# Computed effects of Fv edits against a haloarchaeal TRAM domain-containing protein

Target, a TRAM domain-containing protein from Natrialbaceae (the sequence may be one domain of it): MTELTIPRDAGTEEASALVKEHVAVGDKVEIREADRTGGDDVAMTGEVTGIEPGYLELDGQSPKNGSPRYDEIRTVTRVDAETGGH

Starting antibody Fv, heavy chain (HC) and light chain (LC), each numbered sequentially: VH: QVQLVQSGAEVKKPGSSVKVSCKASGGTLSVYTVGWVRQAPGQGLEWVGSVYPLSGTANYARKFQGRVTITADKSSNIAYMELTSLRFEDTAVYYCARAIILTDVDGDGNLSYRITVWGQGTTVTVSS VL: QSALTQPPSASGSPGQSVTISCTGTYNDIGRANFVSWYQQHAGKVPKLMIFEVSRRGSGVPDRFSGSKSGNTASLTVSGLQAEDEADYYCSSYDSSESVLVFGGGTKLTVL

Every structure and every outcome below is a prediction model's opinion of the interface, not a laboratory measurement.

## HC Y52R, HC I100V and LC R55Q

The first mutant combines HC Y52R, HC I100V and LC R55Q, and it underperforms the starting design in silico. The starting design therefore remains the incumbent.

Before the edits, HC Tyr52 in CDR-H2 makes only marginal contact with the target's Pro7, while HC Ile100 in CDR-H3 packs against the target's Glu21. LC Arg55 in CDR-L2 does more: it forms a salt bridge with the target's Asp27 and packs on the target's Arg78, although two like charges then sit close together. The model does not place the edited side chains with confidence, so their new contacts cannot be read. Glutamine is uncharged and cannot replace the salt bridge to Asp27, which may contribute to the loss, but three edits made together leave the blame unassigned.

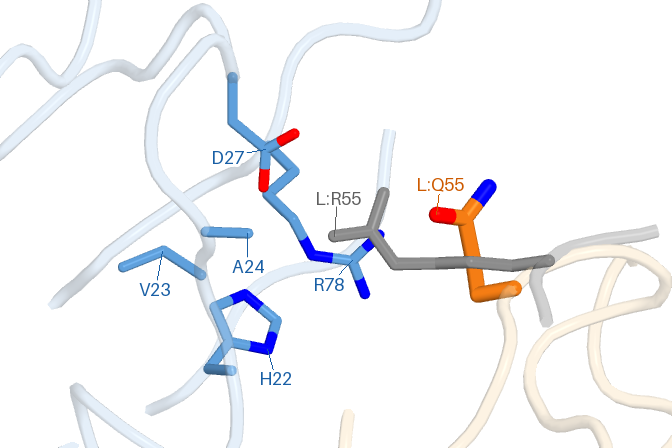
Close-up of LC R55Q near the target's Asp27 and Arg78, with the old side chain in gray, the new one in orange and the target's residues in blue. In every panel, a dashed line is a polar contact in that particular model; the text counts only contacts that most of the models share.

## HC R98G

HC R98G is a single edit in CDR-H3, and computed binding goes down. The incumbent is unchanged.

HC Arg98 forms a salt bridge with the target's Glu21. Glycine has no side chain with which to answer that negative charge, and the model gives no reliable placement for the mutant. The likely reason for the drop is the missing charge pair.

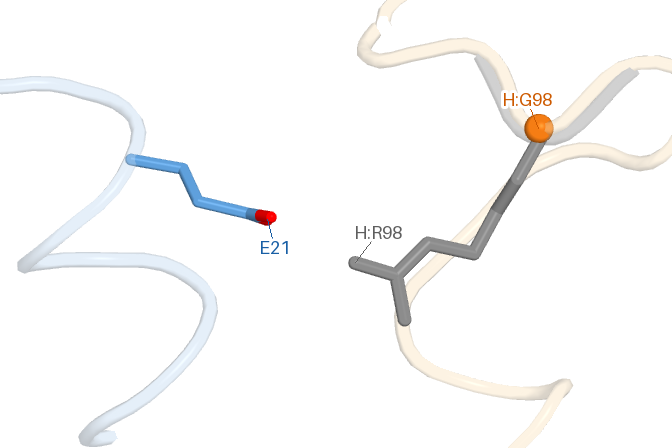
Close-up of HC R98G beside the target's Glu21, with the variant laid onto the earlier design's pose.

## HC L102K

HC L102K, also in CDR-H3, is inferior by the score, and by a large margin. The edit is not kept.

HC Leu102 packs against four target residues: Thr2, Glu3, Leu4 and His22. Lysine is long and positively charged where leucine is greasy and neutral. The mutant's interface is not confidently modelled, so no replacement contacts are available to inspect. A plausible reading is that a charged side chain poorly suits a spot where the incumbent relies on packing, even with the target's Glu3 nearby.

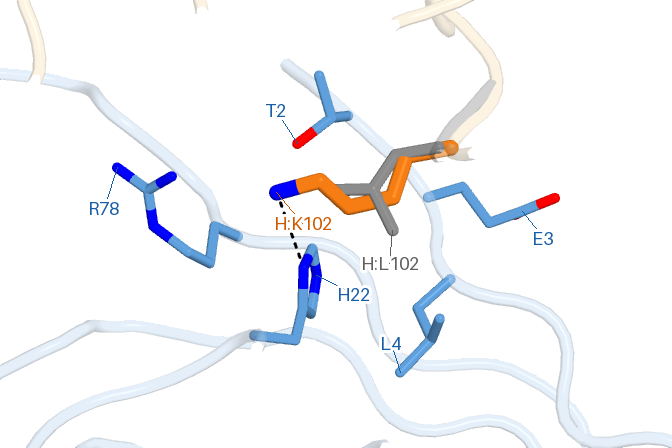
Close-up of HC L102K among the target's Thr2, Glu3, Leu4 and His22.

## LC E52R

LC E52R reverses a charge in CDR-L2, and the mutant falls far behind the incumbent in silico. The incumbent stands.

LC Glu52 forms a salt bridge with the target's Arg78. Arginine at this position would bring positive charge towards positive charge, and the model finds no pose it trusts. Repulsion in place of attraction is the probable cause of the large computed loss.

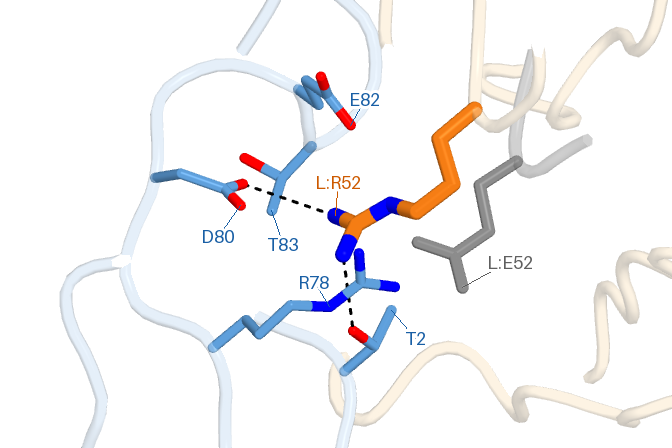
Close-up of LC E52R near the target's Thr2 and Arg78.

## HC D104G

HC D104G removes a charged side chain from CDR-H3, and computed binding stays about level. With no gain to carry forward, the incumbent keeps its aspartate.

HC Asp104 grazes the target's Met1 without making a substantial contact, and Gly104 does the same. An edit at a position that contributes so little at the interface would be expected to have little effect, and that is what the model reports.

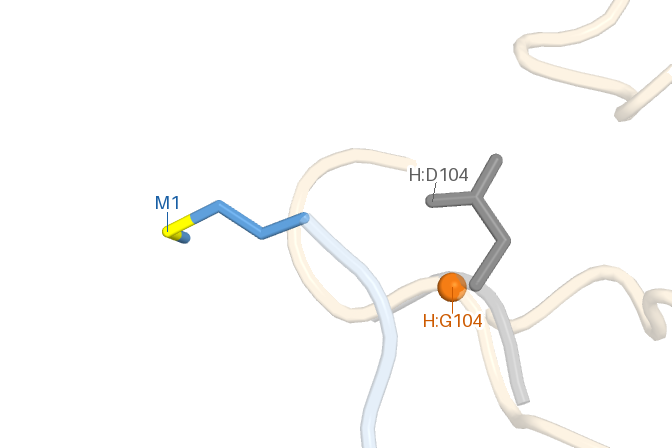
Close-up of HC D104G beside the target's Met1.

## HC L102V

HC L102V returns to the CDR-H3 position tested with lysine, and this mutant outperforms the incumbent in silico. It becomes the new incumbent, so HC Val102 is carried forward.

The contacts themselves barely distinguish the two residues. Valine, like leucine, packs on the target's Thr2, Glu3, Leu4 and His22. The edit keeps the side chain nonpolar while making it smaller, which is compatible with this site, but the listed contacts do not explain why valine scores better.

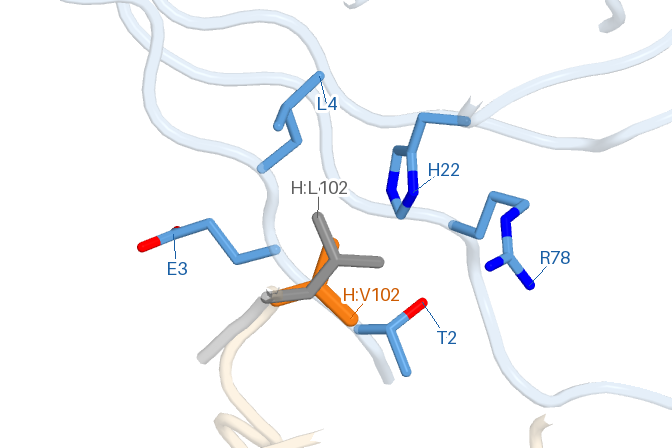
Close-up of HC L102V among the target's Thr2, Glu3, Leu4 and His22.

## HC S30T, HC Y32L and HC V102H

This mutant joins two CDR-H1 edits, HC S30T and HC Y32L, to HC V102H in CDR-H3. It is far inferior to the incumbent by the score, and none of the three edits is retained.

In the incumbent, HC Ser30 hydrogen-bonds to the target's Glu14. HC Tyr32 packs on the target's Leu18 and Glu21 and also hydrogen-bonds to Glu21, while HC Val102 provides the packing described above. The model places none of the three new side chains with confidence. Leucine lacks both the aromatic ring and the hydroxyl of tyrosine, and histidine is more polar than valine, so either change could hurt. The combination does not reveal which one matters.

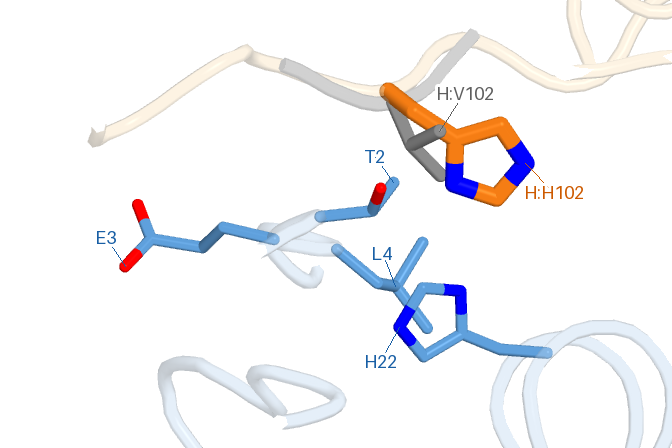
Close-up of HC V102H among the target's Thr2, Glu3, Leu4 and His22.

## HC V31A

HC V31A trims a side chain in CDR-H1, and computed binding goes down. The incumbent keeps its valine.

HC Val31 packs on the target's Pro7, Ala10, Glu14 and Leu18. Once it is shortened to alanine, only the packing on Glu14 remains. The smaller side chain probably covers too little of this largely nonpolar patch.

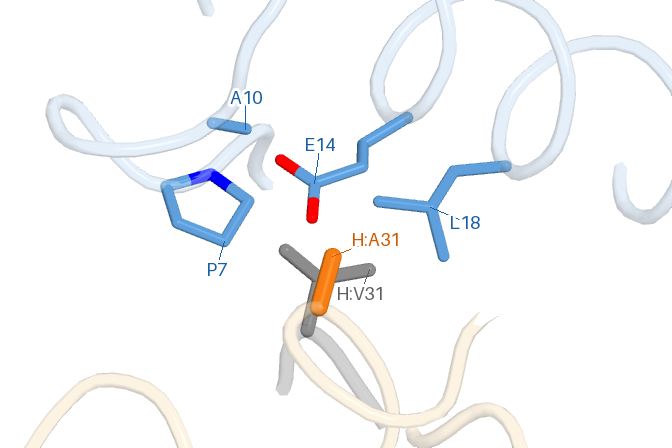
Close-up of HC V31A with the target's Pro7, Ala10, Glu14 and Leu18.

## HC L54N, LC F34S and LC E52Q

Here HC L54N in CDR-H2 is combined with LC F34S in CDR-L1 and LC E52Q in CDR-L2. The mutant underperforms the incumbent by a wide margin in silico, and the incumbent is retained.

HC Leu54 packs on the target's Pro7, whereas Asn54 instead hydrogen-bonds to the target's Asp9. LC Phe34 packs on the target's Thr2, but Ser34 has no lasting contact with the target. LC Gln52 still packs on Thr2 and hydrogen-bonds to both Thr2 and Arg78, yet the salt bridge to Arg78 is gone. Overall, the mutant exchanges packing and a charge pair for neutral polar contacts, which may be a poor bargain. The separate costs remain unknown.

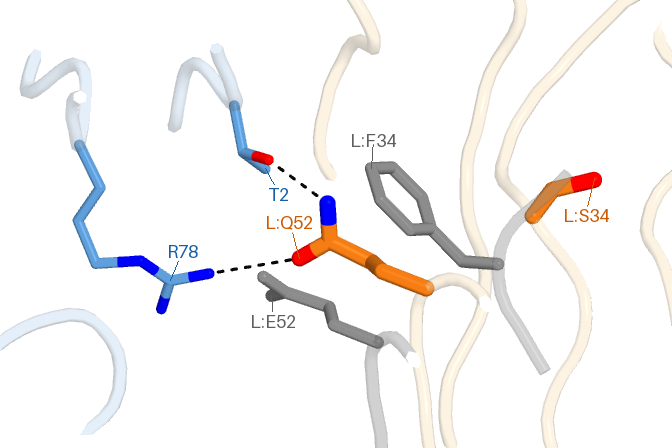
Close-up of LC E52Q and LC F34S near the target's Thr2 and Arg78.

## HC Y32R

HC Y32R places a positive charge in CDR-H1, and the mutant is far inferior by the score. HC Tyr32 stays in the incumbent.

On paper the exchange looks reasonable. Tyrosine packs on the target's Leu18 and Glu21 and hydrogen-bonds to Glu21; arginine keeps the packing on Leu18 and forms a salt bridge with Glu21. The large computed loss suggests that the new charge pair does not compensate for losing an aromatic side chain here, though the contacts alone do not account for its size.

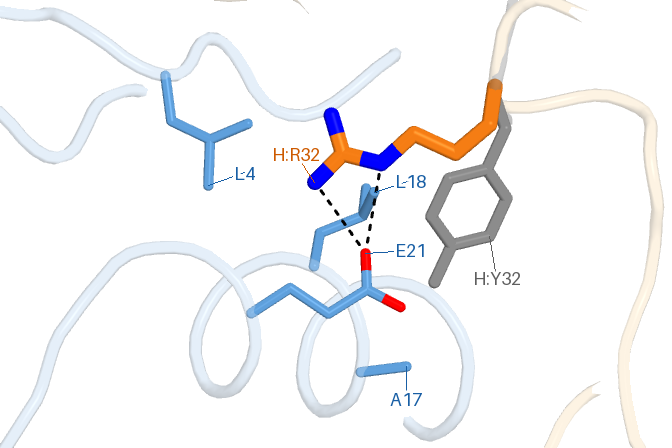
Close-up of HC Y32R near the target's Leu18 and Glu21.

## HC L54E, HC V102I and HC D106E

HC L54E in CDR-H2 is tested alongside HC V102I and HC D106E in CDR-H3. Computed binding goes down, and the incumbent carries on without these edits.

HC Leu54 loses its packing on the target's Pro7 when it becomes glutamate, and the new negative charge lies close to the target's Asp9. HC Ile102 packs only on Thr2, whereas valine also reaches Glu3, Leu4 and His22. HC Glu106 preserves both the packing on the target's Met1 and the hydrogen bond to that residue's backbone, but it is listed near the like-charged Asp80. Repulsion at Asp9 and reduced packing at position 102 are both credible contributors, and the mutant cannot separate them.

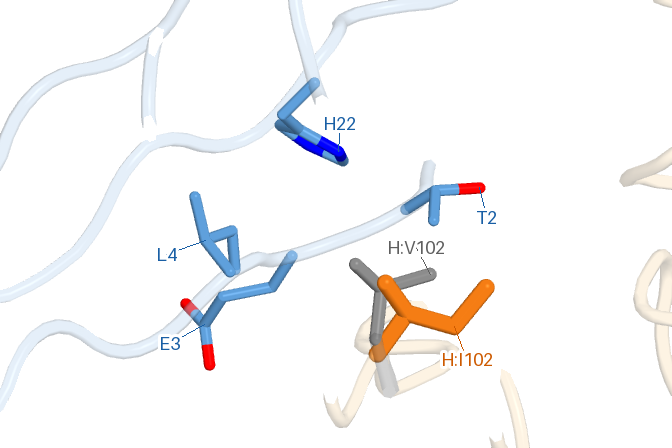
Close-up of HC V102I among the target's Thr2, Glu3, Leu4 and His22.

## HC R98H

HC R98H revisits the CDR-H3 arginine, and the mutant is inferior to the incumbent by the score. Arginine is kept.

The salt bridge between HC Arg98 and the target's Glu21 disappears, and His98 settles into no steady contact with the target. Elsewhere, HC Thr116 gains packing on Glu21, while HC Ser30 loses its hydrogen bond to the target's Glu14. As with glycine, the simplest inference is that losing arginine's charge pair with Glu21 is costly.

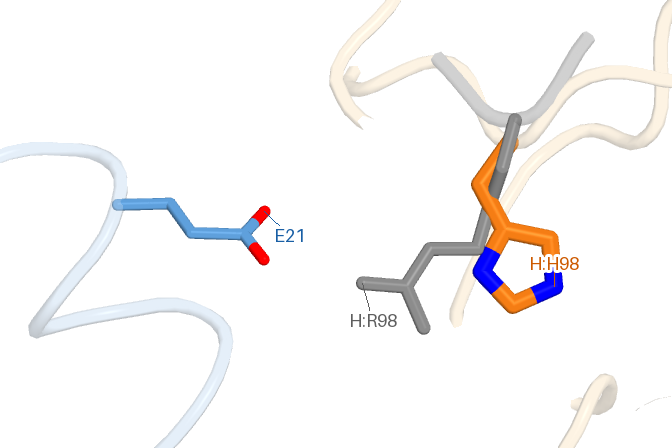
Close-up of HC R98H beside the target's Glu21.

## HC R114K, LC E52W and LC R55D

This mutant carries HC R114K in CDR-H3 with two CDR-L2 edits, LC E52W and LC R55D. It lands far below the incumbent in silico, so all three edits are dropped.

HC Lys114 maintains the hydrogen bond that Arg114 makes to the backbone of the target's Glu21. LC Trp52 still packs on the target's Thr2 but gives up the salt bridge to Arg78. LC Asp55 now pairs with Arg78, abandoning the salt bridge that Arg55 makes with Asp27. In addition, LC Phe34 loses its packing on Thr2, while HC Ile100 gains packing on His22. The net loss of a charge pair on the light chain may weigh on the score, but no single edit can be held responsible.

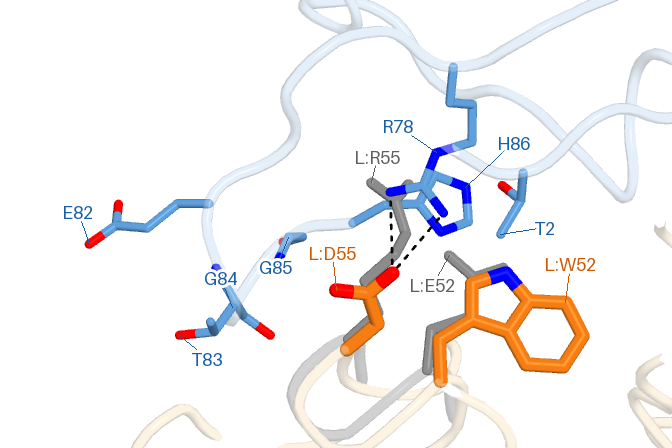
Close-up of LC R55D and LC E52W near the target's Thr2 and Arg78.

## HC S30R

HC S30R lengthens and charges a CDR-H1 side chain, and the mutant is superior to the incumbent by the score. It takes over as the incumbent, with HC Arg30 carried forward.

HC Ser30 makes one hydrogen bond, to the target's Glu14. Arg30 forms salt bridges with both Asp9 and Glu14 and also hydrogen-bonds to the backbone of Asp9. A positive side chain between two acidic target residues is a natural electrostatic match, which likely explains the computed gain.

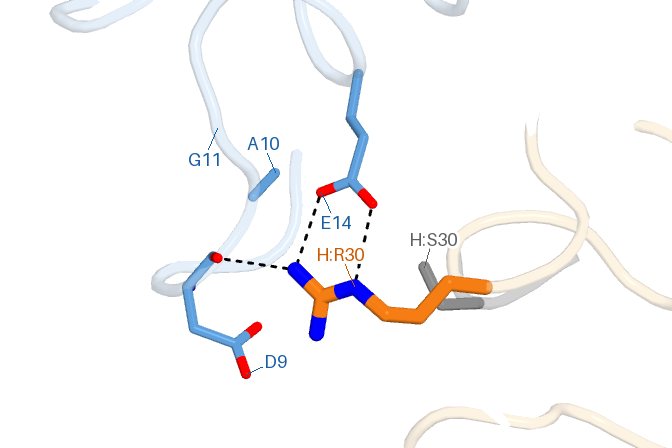
Close-up of HC S30R near the target's Asp9 and Glu14.

## HC Y32F, HC S112G and HC Y113L

HC Y32F in CDR-H1 is combined with HC S112G and HC Y113L in CDR-H3, and this mutant outperforms the incumbent in silico. All three edits are carried forward.

HC Phe32 gives up tyrosine's hydrogen bond to the target's Glu21 but packs on Ala17 as well as Leu18 and Glu21. Positions 112 and 113 have no steady target contact before or after the edits. Around them, HC Leu54 gains packing on Asp9 and HC Thr116 on Glu21, while HC Val102 loses its contact with His22. The nonpolar ring of phenylalanine plausibly suits the Ala17 and Leu18 surface, but the gain belongs to the set, since indirect effects of the other two edits cannot be excluded.

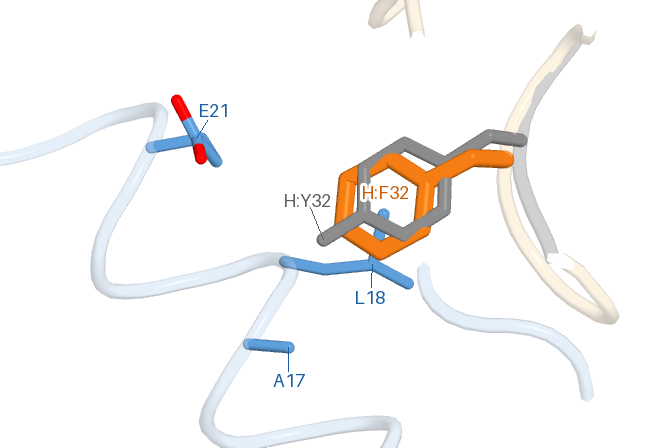
Close-up of HC Y32F near the target's Ala17, Leu18 and Glu21.

## Final design

The last incumbent is the best design overall. It carries HC S30R, Y32F, L102V, S112G and Y113L, and its computed binding is far better than that of the starting design, with a confidently predicted interface.

Final design, heavy and light chains: VH: QVQLVQSGAEVKKPGSSVKVSCKASGGTLRVFTVGWVRQAPGQGLEWVGSVYPLSGTANYARKFQGRVTITADKSSNIAYMELTSLRFEDTAVYYCARAIIVTDVDGDGNLGLRITVWGQGTTVTVSS VL: QSALTQPPSASGSPGQSVTISCTGTYNDIGRANFVSWYQQHAGKVPKLMIFEVSRRGSGVPDRFSGSKSGNTASLTVSGLQAEDEADYYCSSYDSSESVLVFGGGTKLTVL

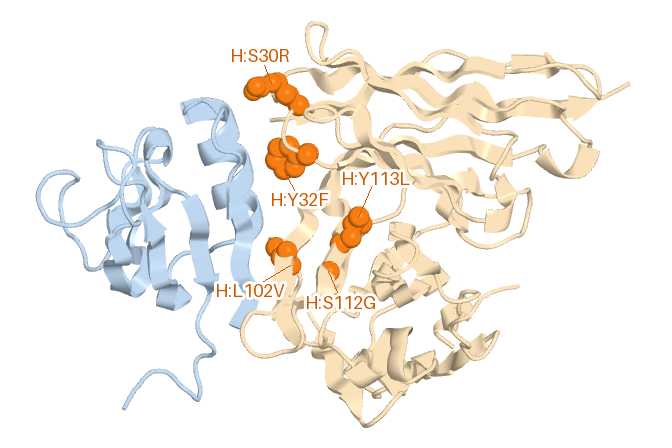
The whole final complex, with the target in pale blue, the binder in pale orange and the side chains that differ from the start as orange spheres.

## What this target wants from a binder

The predictions favor a binder that matches the target's charges at its edges and packs nonpolar side chains between them. In CDR-H1, position 30 favors arginine, which can pair with the target's Asp9 and Glu14. Position 31 favors valine over alanine. Position 32 appears to favor an aromatic side chain: arginine alone is much worse, leucine fails only within a group, and phenylalanine succeeds only within one.

In CDR-H3, position 98 favors arginine opposite Glu21, since both glycine and histidine lower the score. Position 102 favors a compact nonpolar residue, with valine ahead of leucine and lysine strongly disfavored; the isoleucine and histidine results are clouded by accompanying edits. Position 104 tolerates the loss of its side chain.

On the light chain, the predictions favor glutamate at position 52, facing Arg78, and arginine there is clearly disfavored. Keeping LC Arg55 opposite Asp27, LC Phe34 against Thr2 and a nonpolar HC Leu54 near Pro7 also looks prudent, but those positions change only in combinations. The main things to avoid are like charges facing Arg78 or the acidic residues, and charged side chains where packing does the work.